User: How can an antibody grip a surface crowded with glutamates and arginines, with few nonpolar side chains among them? The target is aspartate 1-decarboxylase.

Target: MRRWLLKSKLHRARVTGTEKDYEGSISIDAALLSEADIAVGEQVQVVNVTNGERFETYTIEGESRQMELNGAAARLAETGDVIIVISYGLYVKDEQPEPTVLLLDEENRISERE

Starting Fv: VH: QVQLVQSGAEVKKPGASVKVSCKASGYPFRFYPMHWVRQAPGQGLEWMGYIYPLISKAKYNEKFRGKATMTSDTSASTAYMELSSLRSDDTAVYYCARYAYLSHFFGYWGQGTTVTVSS VL: DIVMTQSPSTLSASVGDRVTITCKASQDIYKYLAWYQQKPGKAPKLLISDASSLQSGVPSRFSGSGSGTEFTLTISSLQPDDFATYFCQQSDDIPYTFGQGTKLEIK

This is the structural model for those sequences.
Amino acid sequence: MRRWLLKSKLHRARVTGTEKDYEGSISIDAALLSEADIAVGEQVQVVNVTNGERFETYTIEGESRQMELNGAAARLAETGDVIIVISYGLYVKDEQPEPTVLLLDEENRISERE
Amino acid sequence: QVQLVQSGAEVKKPGASVKVSCKASGYPFRFYPMHWVRQAPGQGLEWMGYIYPLISKAKYNEKFRGKATMTSDTSASTAYMELSSLRSDDTAVYYCARYAYLSHFFGYWGQGTTVTVSS
Amino acid sequence: DIVMTQSPSTLSASVGDRVTITCKASQDIYKYLAWYQQKPGKAPKLLISDASSLQSGVPSRFSGSGSGTEFTLTISSLQPDDFATYFCQQSDDIPYTFGQGTKLEIK
């Protein structure tokens, strides 16, 4: 048996931009992706704390502090919104992963690790 | 393996244009920006900008806006940088470079293209 | 623009020496700093990313440290192959900028 379990979370990230003309994706600071063990192209769930929207997209590498929603996802957020980026993993029955939770400050730098 | 292979050396007169190519292999080309870095003779390194093939959009160091034009051809996995209105102080080695995986730093470099501008 | 200032500009040392090169940023760049090695006629080679992360295939005698505005590259036991020019580079804000370089000469 396999189960989807929480793998990692970027908590309270600040949206730094939106770009409607880009292919659908979320651009995330490459160092944050590395710290959260999120691969380029990995599917993530995004929860917009500011407006209540919830959707899925895939990641691409972003510049320092970048948190940018591209394509159709750009309609679901505005610059300055607070979001949560959630990565799930597919684990076998005996696996007990410990999720990586990174709390971000207002500049999208890691302020706390859980 | 990631490889970046640049076009050969160019000798140009002032006022001409040159287009340098950078053919990439070993990774999904369209998902990674291609950067350009120059090095004048005996000088340090200067970041010029990048082209993001996914969206065909470039971002420039303002020093090179209007001088450099960065483009890409995804079907050929090739990035281009064109320099216009060449002057003698455009004489340099021009590198294409890509970030190392999940990094903001250049882990992969082309071999460099020497552009010489002389009358 | 963020100015990156390296010191020294030139360093002479003997095989086996411990060598330290410093890089100062004109503003807080967190850990967004790399070190490169460049030999004559060749492209730069990435040694250290994110201030202290050693790149694959780089000898363990190389190490990096620092955060904020002051960073160091250390070679614990200098080898003949380490004769080169070293650059730091910040990626915190555009335009990305390099230090002026440190030429390491083996005495």
């Amino acid at each position: 048996m396999r189960r989807w379990l929480l793998k990692s979370k970027l908590h309270r990230a600040r949206v730094t931009g939106t770009e409607k003309d880009y292919e659908g994706s979320i651009s995330i600071d490459a160092a944050l992706l590395s710290e959260a063990d999120i691969a380029v192209g990995e599917q993530v769930q995004v929860v917009n704390v500011t407006n209540g929207e919830r959707f899925e997209t895939y990641t691409i590498e972003g510049e320092s502090r970048q948190m940018e929603l591209n394509g159709a996802a750009a309609r679901l957020a505005e610059t300055g919104d607070v979001i949560i980026v959630i990565s799930y993993g597919l684990y076998v029955k005996d696996e007990q992963p410990e999720p990586t939770v990174l709390l971000l400050d207002e500049e999208n730098r890691i302020s706390e690790r859980e | 393996q990631v490889q970046l292979v640049q076009s050969g050396a160019e000798v140009k007169k002032p006022g001409a244009s040159v287009k340098v190519s950078c053919k990439a292999s070993g990774y999904p080309f369209r998902f990674y920006p291609m950067h350009w870095v120059r090095q004048a003779p005996g000088q340090g390194l200067e970041w010029m900008g990048y082209i993001y093939p996914l969206i065909s959009k470039a971002k420039y160091n303002e020093k090179f806006r209007g001088k450099a034009t960065m483009t890409s051809d995804t079907s050929a996995s090739t990035a281009y940088m064109e320099l216009s209105s060449l002057r003698s102080d455009d004489t340099a080695v021009y590198y294409c470079a890509r970030y190392a995986y999940l990094s903001h730093f250049f882990g992969y470099w082309g071999q460099g293209t020497t552009v010489t501008v002389s009358s | 623009d963020i100015v990156m200032t390296q010191s020294p500009s030139t360093l002479s040392a003997s095989v086996g020496d411990r060598v330290t090169i410093t890089c100062k940023a004109s503003q807080d760049i967190y850990k967004y700093l790399a070190w490169y090695q460049q030999k004559p006629g060749k492209a730069p080679k990435l040694l250290i990313s994110d201030a202290s992360s050693l790149q694959s295939g780089v000898p363990s005698r190389f190490s990096g440290s620092g955060s904020g505005t002051e960073f160091t590259l250390t070679i614990s036991s200098l080898q003949p192959d380490d004769f080169a020019t070293y650059f730091c580079q910040q990626s915190d804000d555009i335009p990305y900028t390099f230090g002026q370089g440190t030429k390491l000469e083996i005495k």

Model: Covering polar groups displaces their water, so they generally need new partners. All structures and outcomes here are computed predictions, plausible but untested. HC and LC mark the antibody's heavy and light chains, each numbered sequentially.

User: What happens with HC Y32L and S103R?

Model: HC Tyr32 rests on target Glu61, while HC Ser103 grazes target Ala30 and Glu61. This variant is a poorer predicted binder, so the start remains the current lead. Leucine keeps the contact and arginine hydrogen-bonds to target Ser34, but HC Tyr99 loses target Glu63. Neither change can be blamed alone.

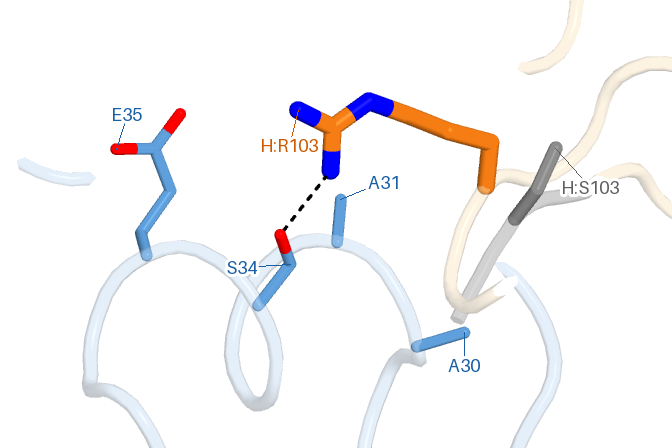
HC S103R, old side chain gray and new orange, with target Ser34 and Glu35 in blue. Each close-up shows one of several predicted models, with close polar atoms joined by dashes; the text goes by what most predictions agree on, which may be fewer bonds.

User: And HC Y32W alone, at that same Glu61 contact?

Model: Predicted binding is about the same, so tyrosine stays. Tryptophan also lies against target Glu61, suggesting that a larger ring adds little.

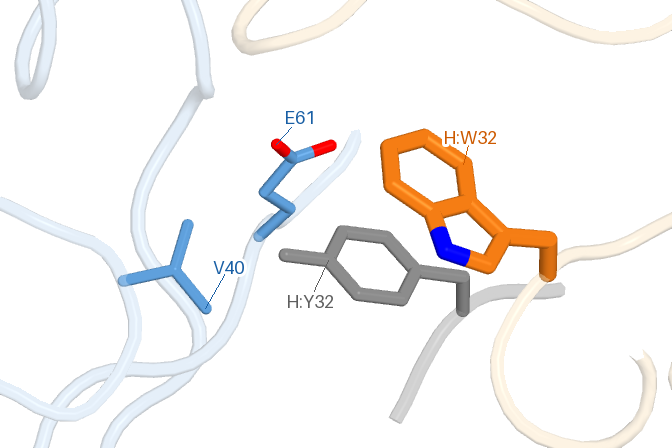
HC Y32W with target Val40 and Glu61.

User: What about HC R30Y with L54W?

Model: HC Arg30 forms a salt bridge with target Glu23, and HC Leu54 touches target Glu23 and Ile60. The result is a comparable predicted binder and is not kept. Tyrosine finds no stable partner, while tryptophan meets target Glu23 and Tyr58, possibly offsetting the lost bridge.

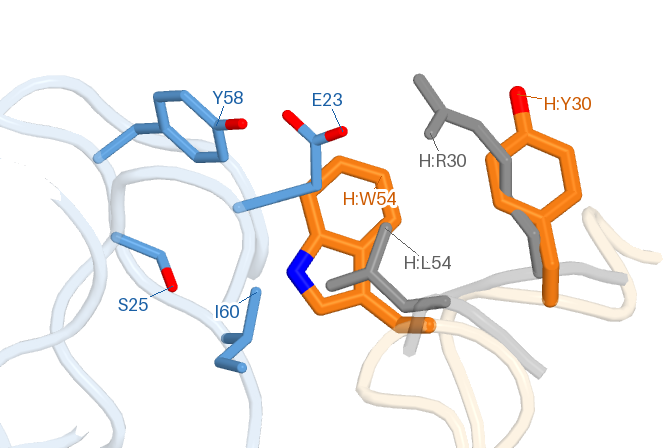
HC R30Y and L54W with target Glu23, Tyr58 and Ile60.

User: How do LC D28L and D92S fare?

Model: Both aspartates pair with target Arg109, and LC Asp92 also with target Arg65. Modelled binding holds level, and the current lead stands. Leucine makes no lasting contact, but serine hydrogen-bonds to Arg109 and LC Asp93 takes up Arg65, which may compensate.

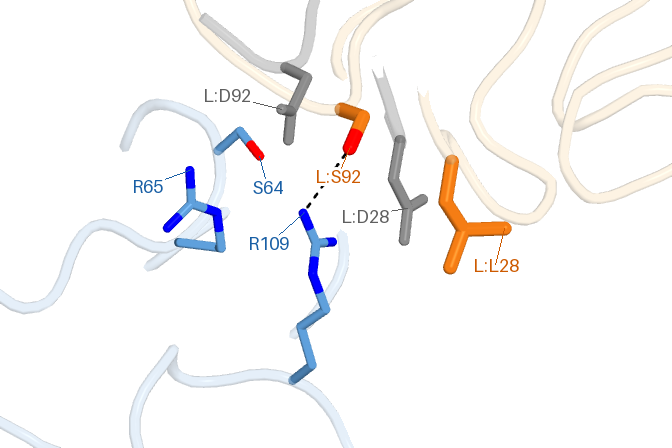
LC D28L and D92S with target Arg65 and Arg109.

User: Suppose LC D92E keeps the charge facing those arginines?

Model: That gives a similar predicted binder, so aspartate stays. Glutamate retains both salt bridges, probably because the flexible arginines accommodate its length.

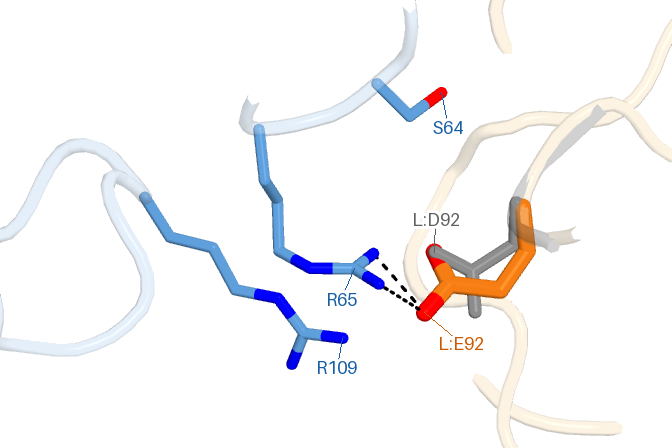
LC D92E with target Arg65 and Arg109.

User: What if HC Y101N accompanies S103R?

Model: HC Tyr101 touches target Val40 and hydrogen-bonds to its backbone, whereas HC Ser103 hardly reaches the target. Predicted binding scarcely moves, and neither change is kept. Asparagine loses Val40, while arginine engages target Ser34 and Glu35, perhaps an even trade.

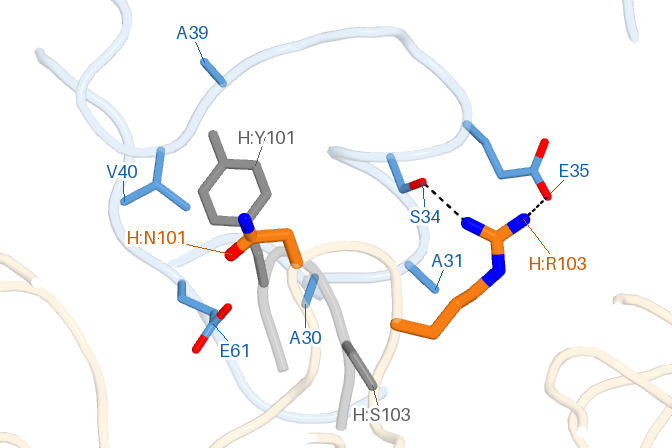
HC Y101N and S103R with target Ser34, Glu35 and Val40.

User: What does HC P33L do?

Model: HC Pro33, in CDR-H1, has no consistent target contact. This variant is a better predicted binder and becomes the current lead. Leucine sits against target Gly62, and its backbone hydrogen-bonds to target Glu61. Proline lacks a backbone NH, so supplying that donor likely helps.

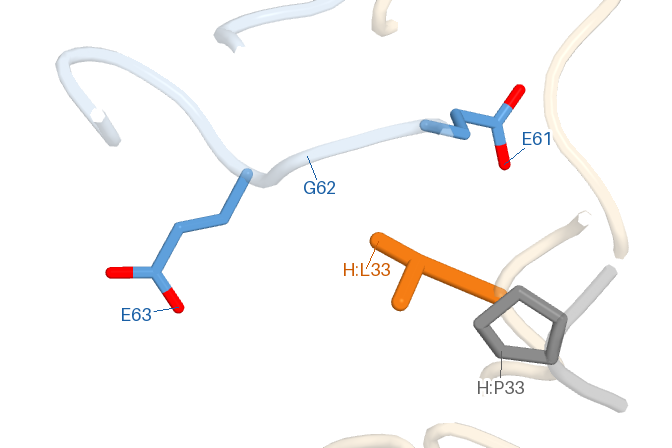
HC P33L with target Glu61 and Gly62.

User: On that background, how about HC Y52Q and H104N?

Model: HC Tyr52 now touches target Ser27 and hydrogen-bonds to target Gln66; HC His104 leans on target Ala31. Together the changes make a better predicted binder, and both carry forward. Glutamine lies against target Ile60, asparagine only skims the surface, and LC Tyr96 gains a hydrogen bond to target Ser64. These contacts do not clearly explain the gain.

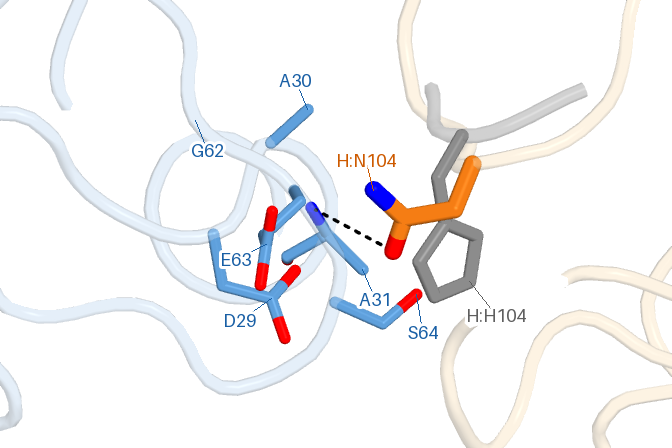
HC H104N with target Asp29, Ala31 and Ser64.

User: And HC L33R with I55V?

Model: HC Leu33 covers target Glu61 and Gly62, and HC Ile55 meets target Tyr22 and Asn70. The variant is a poorer predicted binder and is dropped. Arginine reaches target Gln66 and forms a salt bridge with target Glu63, but HC Tyr50 and Lys59 lose their bonds to that glutamate, so it may simply displace existing partners. Valine also gives up Asn70.

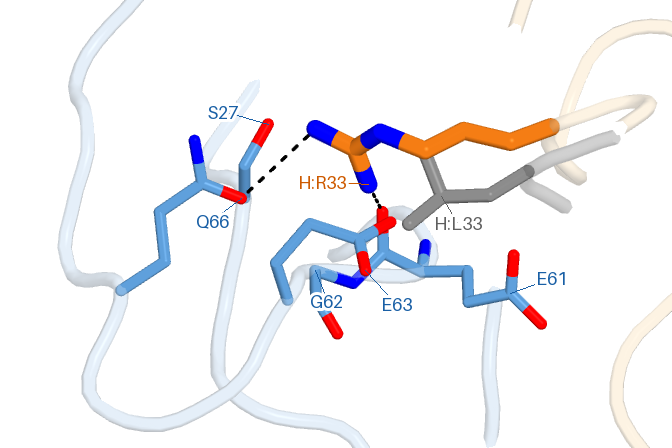
HC L33R with target Glu61, Glu63 and Gln66.

User: What about HC L33Y alone, over target Glu61 and Gly62?

Model: It too is a poorer predicted binder, so leucine stays. Tyrosine keeps the backbone bond and extends to target Glu63 and Gln66, while LC Ile94 loses Glu63 and LC Tyr96 its bond to the target Ser64 backbone. The ring may crowd its neighbours.

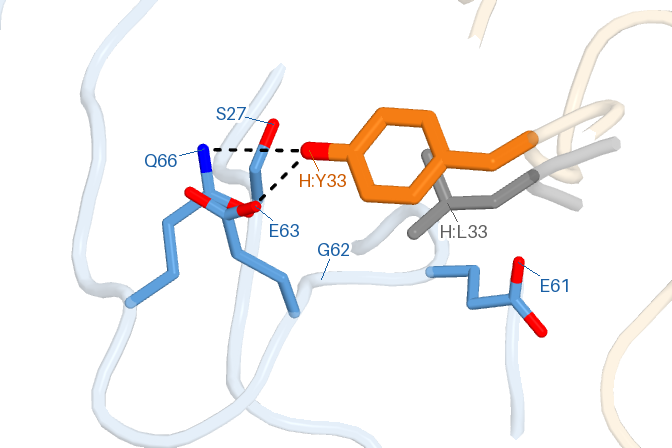
HC L33Y with target Gly62, Glu63 and Gln66.

User: How do HC L54I and Y99P compare?

Model: HC Leu54 contacts target Glu23, Tyr58 and Ile60, and HC Tyr99 contacts target Ala30 and Glu61. This is an equivalent predicted binder, leaving the current lead in place. Isoleucine preserves all three contacts and proline keeps Glu61, so the aromatic ring seems dispensable here.

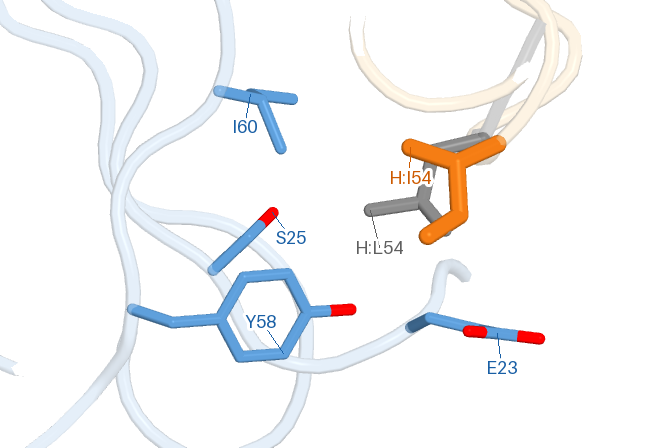
HC L54I with target Glu23, Tyr58 and Ile60.

User: What of LC S91I and D93Y?

Model: The LC Ser91 backbone bonds to target Ser64, and LC Asp93 pairs with target Arg65. Expected binding is much the same, and neither is adopted. The backbone bond survives, and tyrosine's hydrogen bonds to target Arg65 and Glu107 plausibly replace the salt bridge.

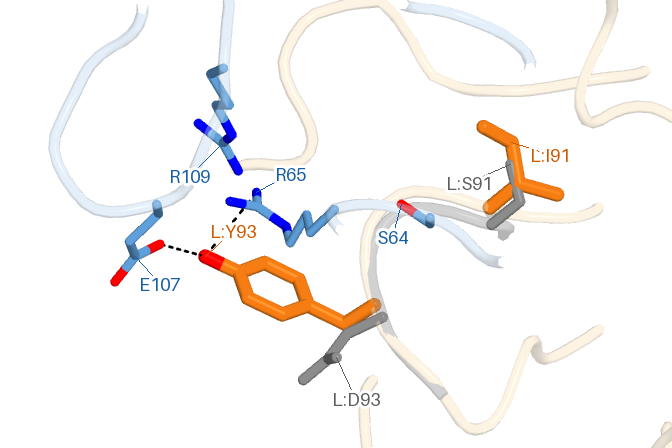
LC S91I and D93Y with target Ser64, Arg65 and Glu107.

User: And HC F31L with N104I?

Model: HC Phe31 rests on target Tyr58 and Ile60 and bonds backbone to backbone with target Glu61; HC Asn104 makes only glancing contact. The variant ties in predicted binding, so the current lead stays. Leucine loses only Ile60, while isoleucine settles on target Ala30 and Ala31, perhaps balancing the nonpolar contact.

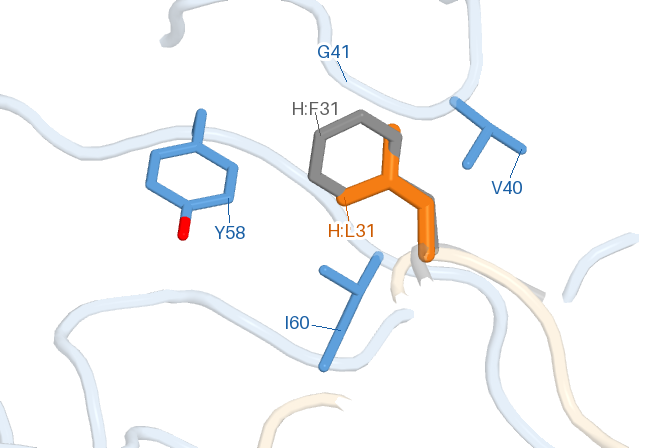
HC F31L with target Tyr58 and Ile60.

User: What do HC L33I and N104T give?

Model: They replace the leucine over target Glu61 and Gly62 and that loosely placed asparagine. The outcome is a comparable predicted binder, not carried forward. Threonine touches target Ala30, and isoleucine reproduces leucine's contacts, suggesting that aliphatic side chains of this size fit.

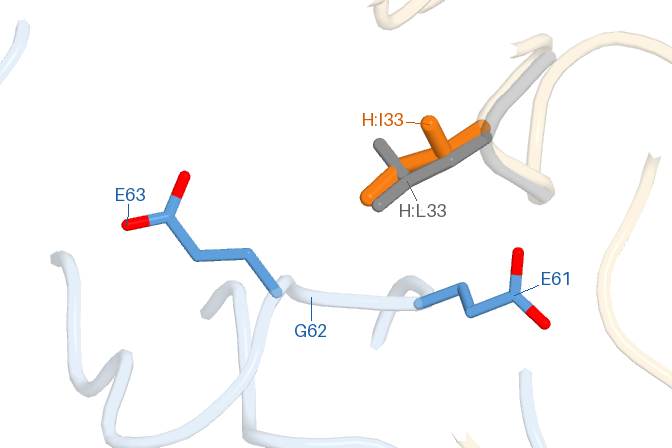
HC L33I with target Glu61 and Gly62.

User: Suppose HC F31Y is paired with L33R?

Model: The old residues together span target Tyr58, Ile60, Glu61 and Gly62. A poorer predicted binder results, and it is set aside. Tyrosine adds target Val40 and Gly41, and arginine pairs with Glu61 and presses on target Glu63, but LC Tyr96 loses contacts with target Ser64. Crowding at HC position 33 may again be responsible.

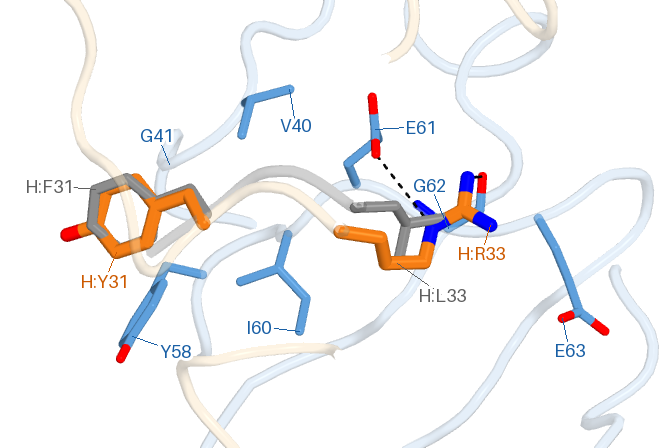
HC F31Y and L33R with target Val40, Glu61 and Glu63.

User: How about HC L102G with LC Y32K?

Model: HC Leu102 touches Ser34 on a target helix, and LC Tyr32 now has no steady partner. This pair yields a better predicted binder, which becomes the current lead. Both new residues merely brush the helix, while HC Ile55, Lys57 and Asn104 gain contacts with target Ile60, Tyr22 and Ser64, respectively. Less bulk may let the antibody seat more closely, though neither change is isolated.

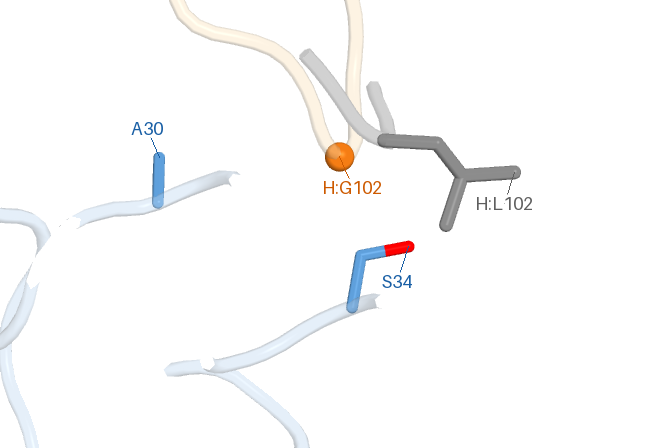
HC L102G with target Ala30 and Ser34.

User: And LC D93N with I94L?

Model: LC Asp93 pairs with target Arg65, and LC Ile94 lies against target Glu63. Predicted binding is essentially unchanged, so neither is kept. Leucine holds Glu63, and asparagine's hydrogen bond to Arg65 apparently suffices.

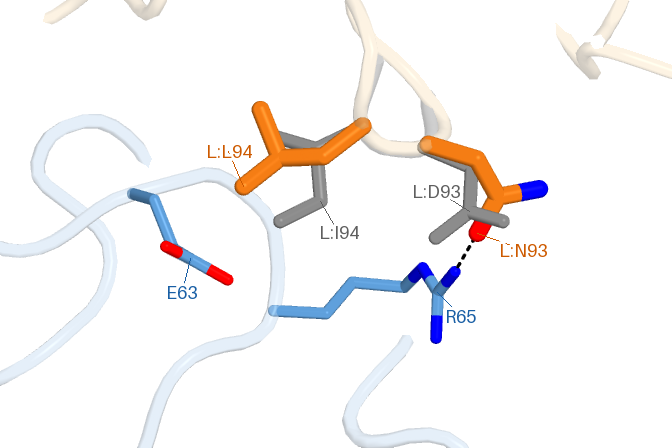
LC D93N and I94L with target Glu63 and Arg65.

User: What happens with HC L33F and LC I94L?

Model: HC Leu33 sits over target Glu61 and Gly62, and LC Ile94 against target Glu63. The variant is a poorer predicted binder and is not adopted. Those contacts persist, but phenylalanine also reaches Glu63, as tyrosine and arginine do. Excess size is a plausible cause, though the LC change could contribute.

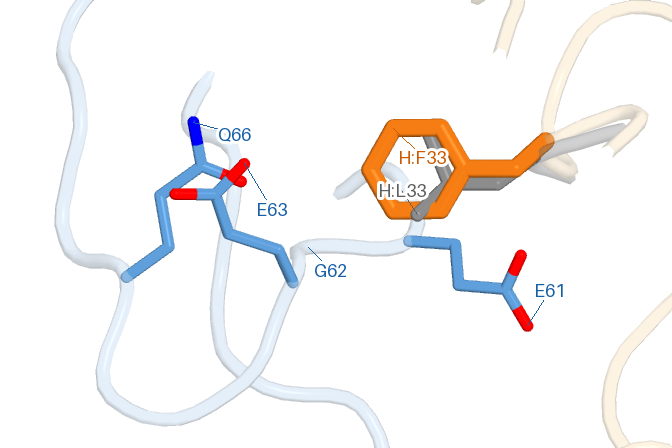
HC L33F with target Glu61, Gly62 and Glu63.

User: Which design comes out best?

Model: The one carrying HC P33L, Y52Q, L102G and H104N with LC Y32K, a far better predicted binder than the start.

Its sequence: VH: QVQLVQSGAEVKKPGASVKVSCKASGYPFRFYLMHWVRQAPGQGLEWMGYIQPLISKAKYNEKFRGKATMTSDTSASTAYMELSSLRSDDTAVYYCARYAYGSNFFGYWGQGTTVTVSS VL: DIVMTQSPSTLSASVGDRVTITCKASQDIYKKLAWYQQKPGKAPKLLISDASSLQSGVPSRFSGSGSGTEFTLTISSLQPDDFATYFCQQSDDIPYTFGQGTKLEIK

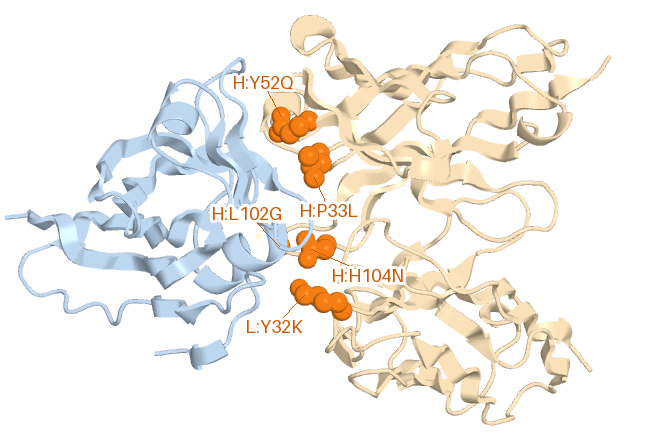
The final complex, target pale blue and antibody pale orange, with side chains that differ from the start as orange spheres.

User: So what does this target want from a binder?

Model: The predictions favor backbone hydrogen bonds along target Glu61 to Arg65, made by HC Phe31 and Leu33 and by LC Ser91 and Asp92. HC position 33 does best with a medium aliphatic side chain, leucine or apparently isoleucine.

Around that core, nonpolar HC Phe31, Leu54 and Ile55 cover target Tyr22, Tyr58 and Ile60. HC Lys57 and Lys59 meet target glutamates, and HC Tyr50 hydrogen-bonds to target Glu63. LC Asp92 and Asp93 meet target arginines, although neutral hydrogen-bonding residues seem tolerated at either position.

The predictions also favor glycine at HC 102 together with lysine at LC 32, and glutamine at HC 52 together with asparagine at HC 104. They argue against proline, arginine or aromatic rings at HC 33, even when a larger side chain offers extra contacts.